# Side-chain changes in a minibinder for a Streptomycetaceae deaminase domain

The target is a CMP/dCMP-type deaminase domain-containing protein from Streptomycetaceae.

Target sequence: MIRIAFKRAIKSRCRYKVGAALVSGNRILAASANLVRNNPTVDFMHATFHAEEAVLRKVSNARGVDIYVARVDGRGRPAMAKPCERCQAALRDAGIRRIYFTVDPVTVGKMLVV

Starting binder sequence: SVEDSKLLKFFIVLIAYVMINDKLEEGKITPSQAAALRQMVADADARISAMIEDLEEDETDEKEEAIEKAIFDSYYAIMAKMDEFIAAN

A model of the two together, with the target as the first chain:
């Protein structure tokens, strides 16, 4: 399933791609998929911060909403996208309830924002 | 762009699979119902992938918009079917 979408979507032309989506119940409120370059001092943590911030700006109120964060590496495979502590704080301040994030090609992580 | 369409499809397909899995784990849908929903996701993925291949051959804004519409229409059709299954249980 994930591997099929991965095979279709990916040509290894990008260093780093991150996307985020806000979901309430089963409604997708906003989504953003961006190409993000790695910062030498802040790796995929910095990249996930940009995607999460971008999608939060698309809604007036994210209280009680879930966020999905996905990253693909340079070979186009799903990769670790767990938000950094700064991003988690921003999501908490926005009232986000739960974070889903890619871990690897077969694993999706889940966490409550407390 | 073609890359943006690929990422959006991948992301929305991922969300759909996660939601199906969550409802199955919560006991709100049966394994058979989850299998049917997963088949709907796979079918949508294949149809949209074909649209993206066509976009890749001759990239236009019109095709890109049609792909975006197909992605979200497919997602909401799958969510509607999931809601039907939940209500039937």
């Amino acid at each position: 399933m994930i591997r099929i979408a991965f095979k279709r979507a990916i040509k290894s032309r990008c260093r780093y791609k991150v996307g985020a989506a806000l979901v309430s119940g089963n409604r997708i409120l906003a989504a953003s998929a961006n190409l993000v370059r790695n910062n030498p001092t802040v790796d995929f943590m910095h990249a996930t911060f940009h995607a999460e911030e971008a999608v939060l700006r698309k809604v007036s109120n994210a209280r009680g909403v879930d966020i999905y964060v996905a990253r693909v590496d340079g070979r186009g495979r799903p990769a670790m996208a767990k938000p950094c502590e700064r991003c988690q704080a921003a999501l908490r301040d926005a009232g986000i309830r739960r974070i889903y994030f890619t871990v690897d090609p077969v694993t999706v992580g889940k966490m409550l924002v407390v | 762009s073609v890359e943006d369409s690929k990422l959006l499809k991948f992301f929305i397909v991922l969300i759909a699979y996660v939601m199906i899995n969550d409802k199955l784990e919560e006991g709100k849908i049966t394994p058979s119902q989850a299998a049917a929903l997963r088949q709907m996701v796979a079918d949508a993925d294949a149809r949209i992938s074909a649209m993206i291949e066509d976009l890749e051959e001759d990239e236009t804004d019109e095709k890109e918009e049609a792909i975006e519409k197909a992605i979200f229409d497919s997602y909401y059709a799958i969510m509607a079917k999931m809601d039907e299954f939940i209500a039937a249980n």

All structures and outcomes here are computed predictions, untested by experiment.

## Design 1: D22→N/M79→L

The starting binder is our first incumbent, the design to beat. Its D22, on helix 1, hydrogen-bonds to target Y100 and forms a salt bridge with target K110, while its M79, on helix 3, rests against target N26. True or false: D22→N/M79→L is predicted to bind less tightly.

Result: True, predicted binding weakens. The variant has no reliable placement on the target. Neutral asparagine cannot keep the salt bridge, a plausible cost, though the leucine may contribute.

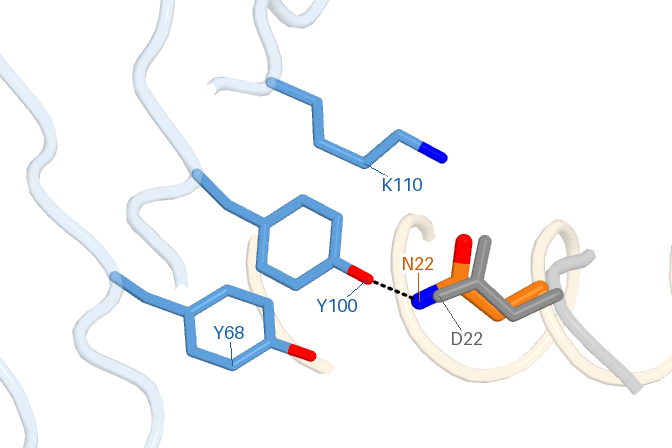
D22→N, with the old side chain in gray, the new one in orange, and target Y68, Y100 and K110 in blue. The close-ups each come from a single predicted structure, whose polar contacts are dashed; the description keeps to bonds found in a majority of the models.

## Design 2: Y75→I

Binder Y75, on helix 3, lies against target N26 and I28 and hydrogen-bonds to the N26 backbone. Suppose someone swaps in Y75→I. Would that be an upgrade for binding?

Result: No, a predicted downgrade, and the binding arrangement becomes uncertain. Isoleucine has neither tyrosine's reach nor its hydroxyl, so the link to this target loop is probably lost.

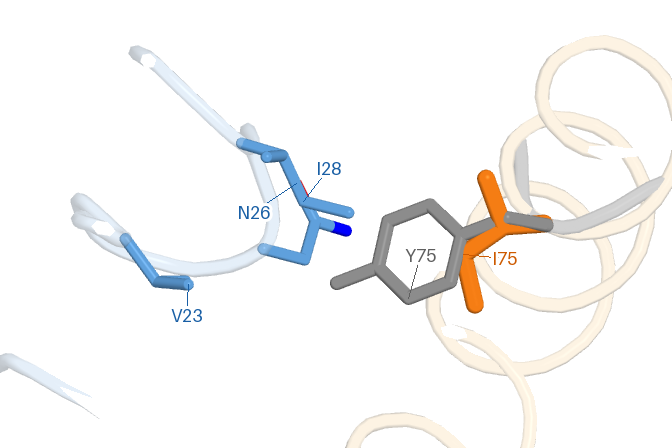
Y75→I overlaid on the incumbent's pose, beside target V23, N26 and I28.

## Design 3: E3→Q/M79→Q

Binder E3, early in helix 1, has no consistent partner, while M79 touches target N26. Is E3→Q/M79→Q worse at binding than the incumbent?

Result: Yes, it is predicted to be worse, with no dependable pose. Polar glutamine may pack less well than methionine at position 79, but the two changes cannot be separated.

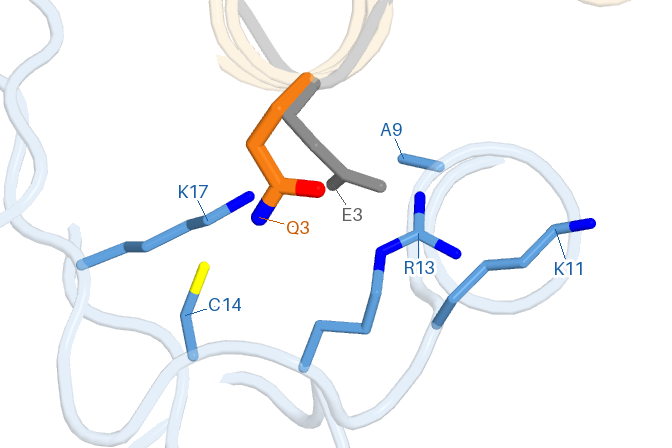
E3→Q superimposed on the incumbent's pose, near target R13, C14 and K17.

## Design 4: V18→M/D45→A

Binder V18, on helix 1, nestles against target strand residues Y68, Y100 and V108. Binder D45, on helix 2, makes no lasting contact. True or false: V18→M/D45→A loosens predicted binding.

Result: True, the computed grip is weaker, and the new contacts are unclear. Methionine may be too long for valine's space, although losing the aspartate could also matter.

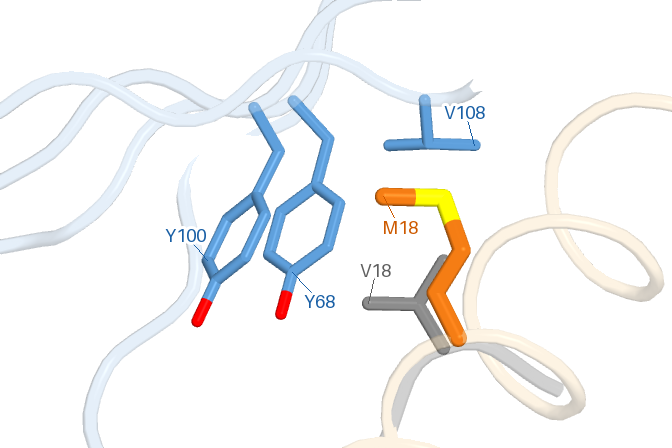
Binder V18→M with target Y68, Y100 and V108.

## Design 5: D4→L/D83→I

On the binder, helix 1's D4 has no regular target contact, and helix 3's D83 hydrogen-bonds to target N26. Would swapping in D4→L/D83→I be an upgrade?

Result: No, it is modelled as a downgrade, without a trustworthy pose. Isoleucine's side chain cannot hydrogen-bond, and replacing two charges with greasy groups may also be unfavorable.

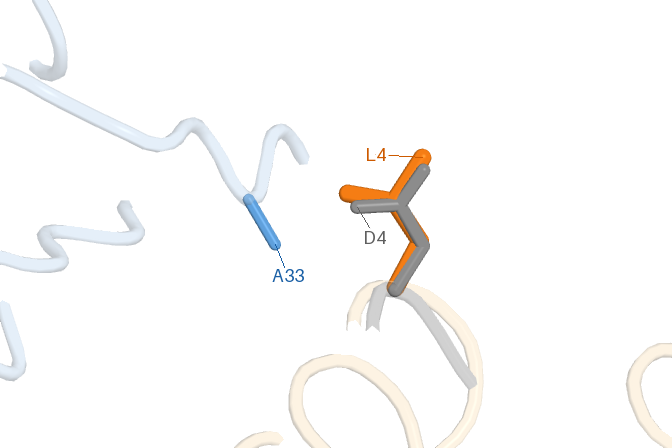
D4→L laid over the incumbent's pose, with target A33.

## Design 6: Y17→R/Y75→H

Binder Y17, on helix 1, does not steadily engage the target, whereas Y75 meets target I28 and the N26 backbone. Is Y17→R/Y75→H worse at binding than the incumbent?

Result: Yes, worse in the prediction, and its placement is doubtful. Histidine, like isoleucine earlier, may be too short to reach that backbone, though the arginine's effect is unknown.

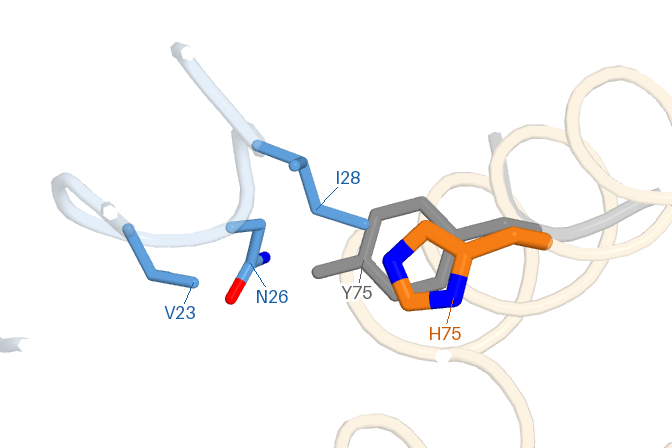
Y75→H alongside target V23, N26 and I28.

## Design 7: F10→A

Binder F10, on helix 1, covers target V72 and the loop residue P78. True or false: F10→A is expected to bind less tightly than the incumbent.

Result: True, expected binding drops. No convincing pose emerges, but this lone change suggests that a methyl group cannot replace the ring on that nonpolar patch.

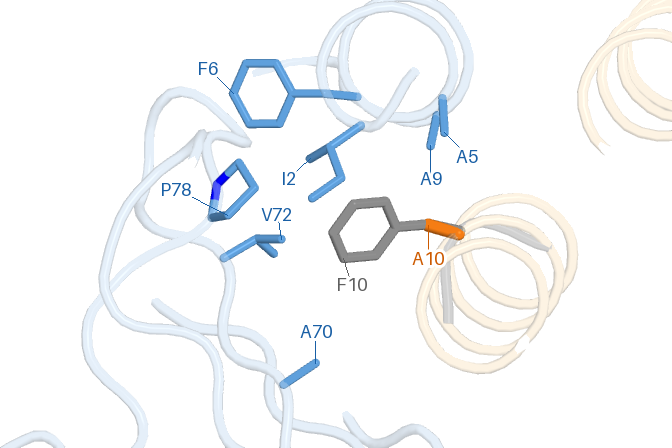
F10→A overlaid on the incumbent's pose, with target residues including A70, V72 and P78.

## Design 8: F10→Q/D83→G

Binder F10 sits on target V72 and P78, and binder D83 bonds to target N26. Suppose we make F10→Q/D83→G. Does binding improve?

Result: No, the prediction is a downgrade, with the pose unresolved. Glutamine probably suits the nonpolar patch poorly, while glycine removes a hydrogen-bonding group and tends to destabilize helices. Either could be responsible.

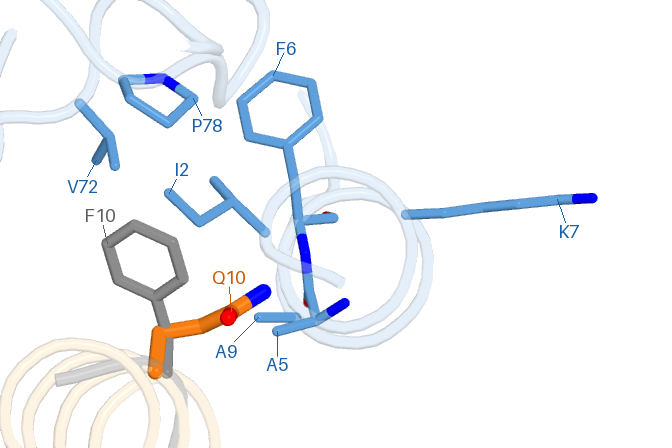
F10→Q set onto the incumbent's pose, with target residues including V72 and P78.

## Design 9: L14→W/F72→Y

Binder L14, on helix 1, only grazes target A70, T102 and V108. Binder F72, on helix 3, leans on target I28. Is L14→W/F72→Y worse at binding than the incumbent?

Result: No, it is predicted to be far better, and it becomes the incumbent. The binder shifts, and W14 spreads across target Y68, V69, A70, F101, T102 and V108, while Y72 keeps the I28 contact. The broad indole probably fills space that leucine leaves empty over the strands, though neither change is tested alone.

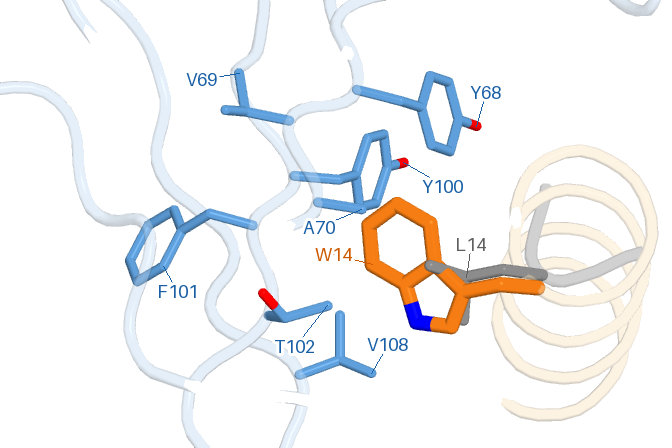
L14→W among target Y68, V69, A70, Y100, F101, T102 and V108.

## Design 10: I15→W

Binder I15, next to the new W14, contacts target Y68. True or false: I15→W weakens predicted binding relative to the new incumbent.

Result: True, and by a large margin. The binder can no longer be placed with confidence. A second tryptophan may simply have no room against Y68.

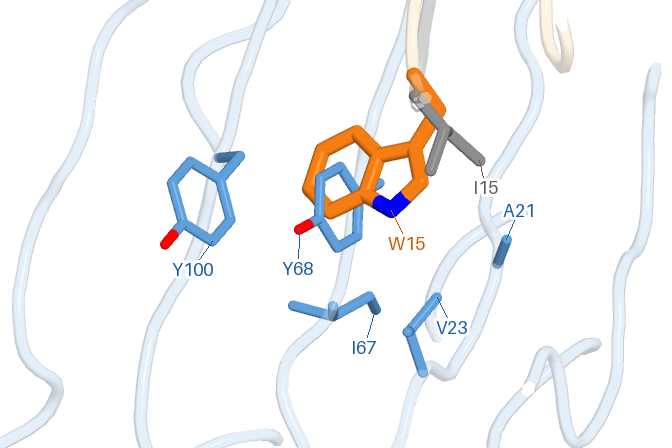
I15→W superimposed on the incumbent's pose, near target A21, V23 and Y68.

## Design 11: E3→Q/L7→T

In the incumbent's helix 1, E3 and L7 both touch target K17, and E3 now forms a salt bridge with it. Would swapping in E3→Q/L7→T be an upgrade?

Result: No, predicted binding is more of a wash, so the incumbent stays. Q3 still touches K17 without the charge pairing, and T7 just brushes target K17 and A33. Apparently neither the salt bridge nor leucine's packing contributes much.

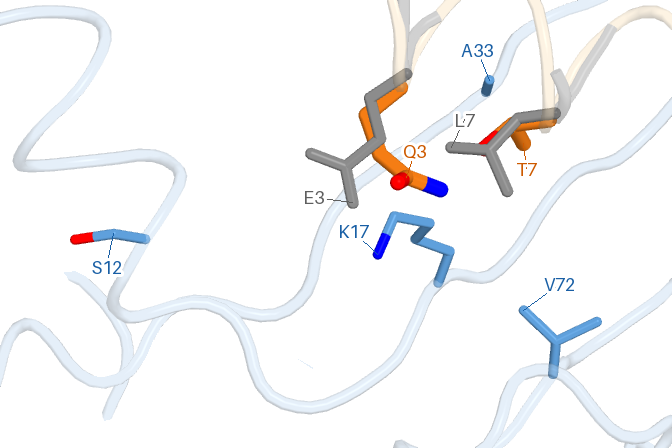
E3→Q/L7→T with target S12, K17, A33 and V72.

## Design 12: F11→W/I12→L

On helix 1, binder F11 lies over target G19, A20, A21, Y68 and A70, while I12 skims target I28. Is F11→W/I12→L worse at binding than the incumbent?

Result: Yes, predicted to be far worse. L12 settles against I28, but W11 meets target V18, G19 and A70, leaving A20, A21 and Y68. This floor of mostly small residues seems to fit phenylalanine better, though L12 may share the blame.

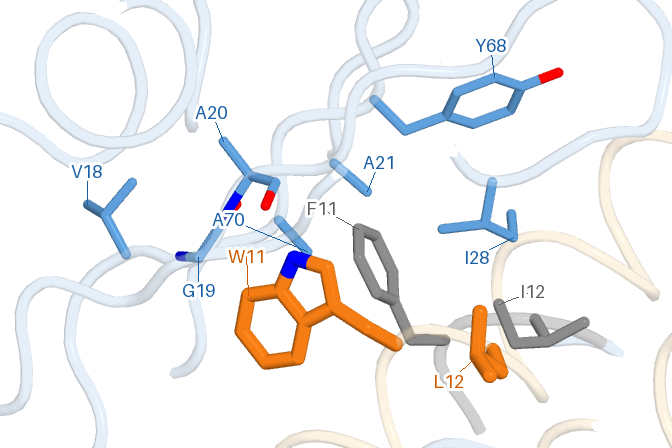
F11→W/I12→L with target V18, G19, A20, A21, I28, Y68 and A70.

## Design 13: Y76→F/D83→E

On helix 3, binder Y76 rests on target R27 and hydrogen-bonds to the target's I28 backbone, while D83 bonds to target N26. True or false: Y76→F/D83→E is modelled to bind less tightly.

Result: True, modelled binding is much weaker. F76 has no persistent contact, and E83 scarcely reaches N26. Both changes look conservative, yet each loses a hydrogen bond, which likely explains their combined cost.

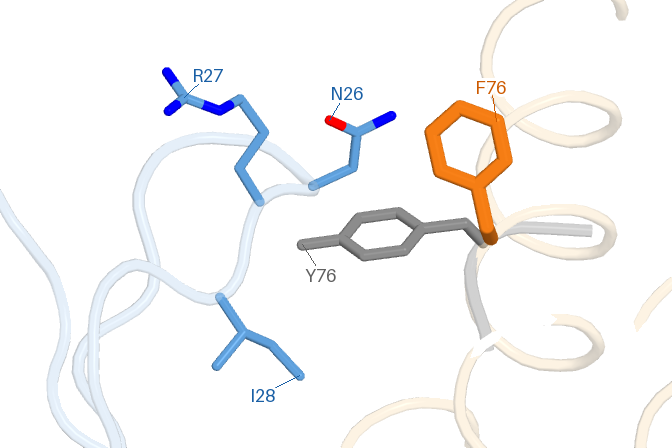
Y76→F beside target N26, R27 and I28.

## Design 14: F10→Q/M79→I

Binder F10 still covers target V72 and P78, and M79 touches target N26. Suppose someone tries F10→Q/M79→I. Is that an upgrade?

Result: No, a computed downgrade. I79 retains the N26 contact, while Q10 trades the ring's packing for a hydrogen bond to the backbone of target G76. That looks like a poor exchange, in line with F10→A, though I79 could also play a part.

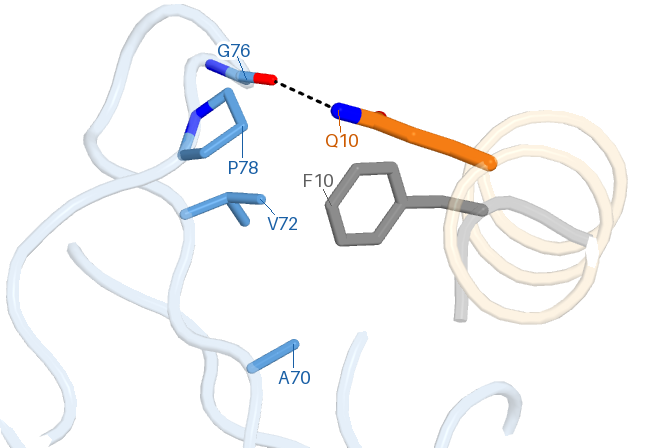
F10→Q with target A70, V72, G76 and P78.

## Design 15: V13→L/M82→K

Neither V13 on binder helix 1 nor M82 on helix 3 keeps up a target contact. Is V13→L/M82→K worse at binding than the incumbent?

Result: No, it is predicted to be better, and both changes carry forward. K82 hydrogen-bonds to target N26, binder M19 loses its contact with N26, and L13 remains without a steady partner. Lysine's amine may suit that polar loop residue, although leucine could help indirectly by favoring the helix.

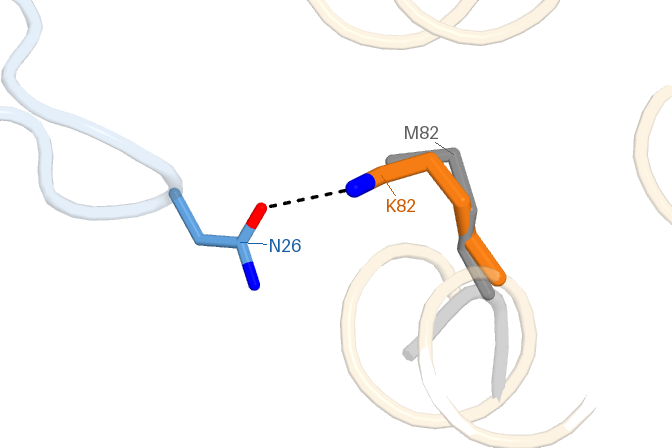
M82→K next to target N26.

## Design 16: L7→F

Binder L7 contacts only target K17. True or false: L7→F is predicted to bind less tightly than the incumbent.

Result: False; predicted binding tightens, making this the incumbent. F7 keeps K17 and also reaches target V18, G19, A33 and V72. The ring probably buries strand surface that both leucine and threonine are too small to cover.

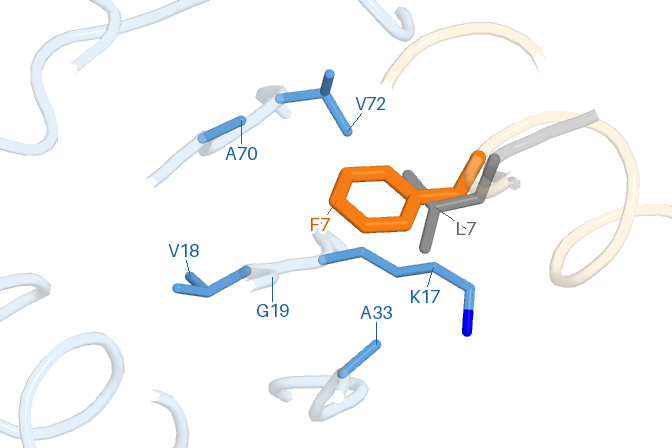
L7→F among target K17, V18, G19, A33, A70 and V72.

## Design 17: D22→E

Binder D22 now forms salt bridges with target R98 and K110, and both touches and hydrogen-bonds to target Y100. Would swapping in D22→E be an upgrade?

Result: No, the prediction is about even, so D22 stays. E22 keeps the same partners, although binder E25 loses its salt bridge to K110. Negative charge seems to matter more here than length.

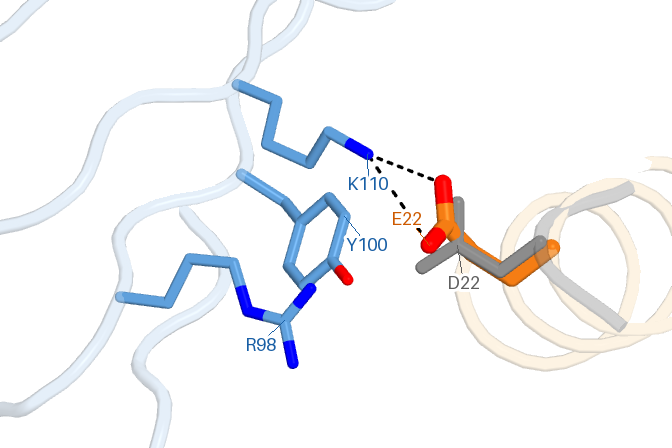
D22→E with target R98, Y100 and K110.

## What this target wants from a binder

The best design is design 16, which carries L7→F/V13→L/L14→W/F72→Y/M82→K. It has a confidently modelled interface and is predicted to bind far better than the start.

Final sequence: SVEDSKFLKFFILWIAYVMINDKLEEGKITPSQAAALRQMVADADARISAMIEDLEEDETDEKEEAIEKAIYDSYYAIMAKKDEFIAAN

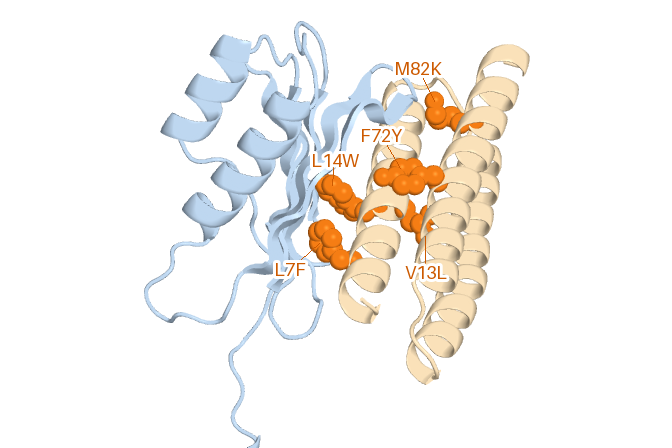
The final complex, with the target pale blue, the binder pale orange and side chains that differ from the start as orange spheres.

The predictions favor an aromatic face on binder helix 1, laid across the target's strands: phenylalanine at positions 7, 10 and 11, and tryptophan at 14. Beside these, they favor the more compact I15 and V18, and an acidic residue at 22 facing target R98, Y100 and K110.

On binder helix 3, they favor hydrogen bonds to the target's N26–I28 stretch. Tyrosines at 75 and 76 reach its backbone, K82 and D83 engage N26, and Y72 and M79 add packing.

They disfavor a small or polar residue at binder position 10, tryptophan at 15 and a shorter side chain at 75. Paired changes also argue, less conclusively, against enlarging 11 or 18, neutralizing 22, removing the hydroxyl at 76, or replacing M79 or D83. Extra bulk appears to pay only where the target has room for it.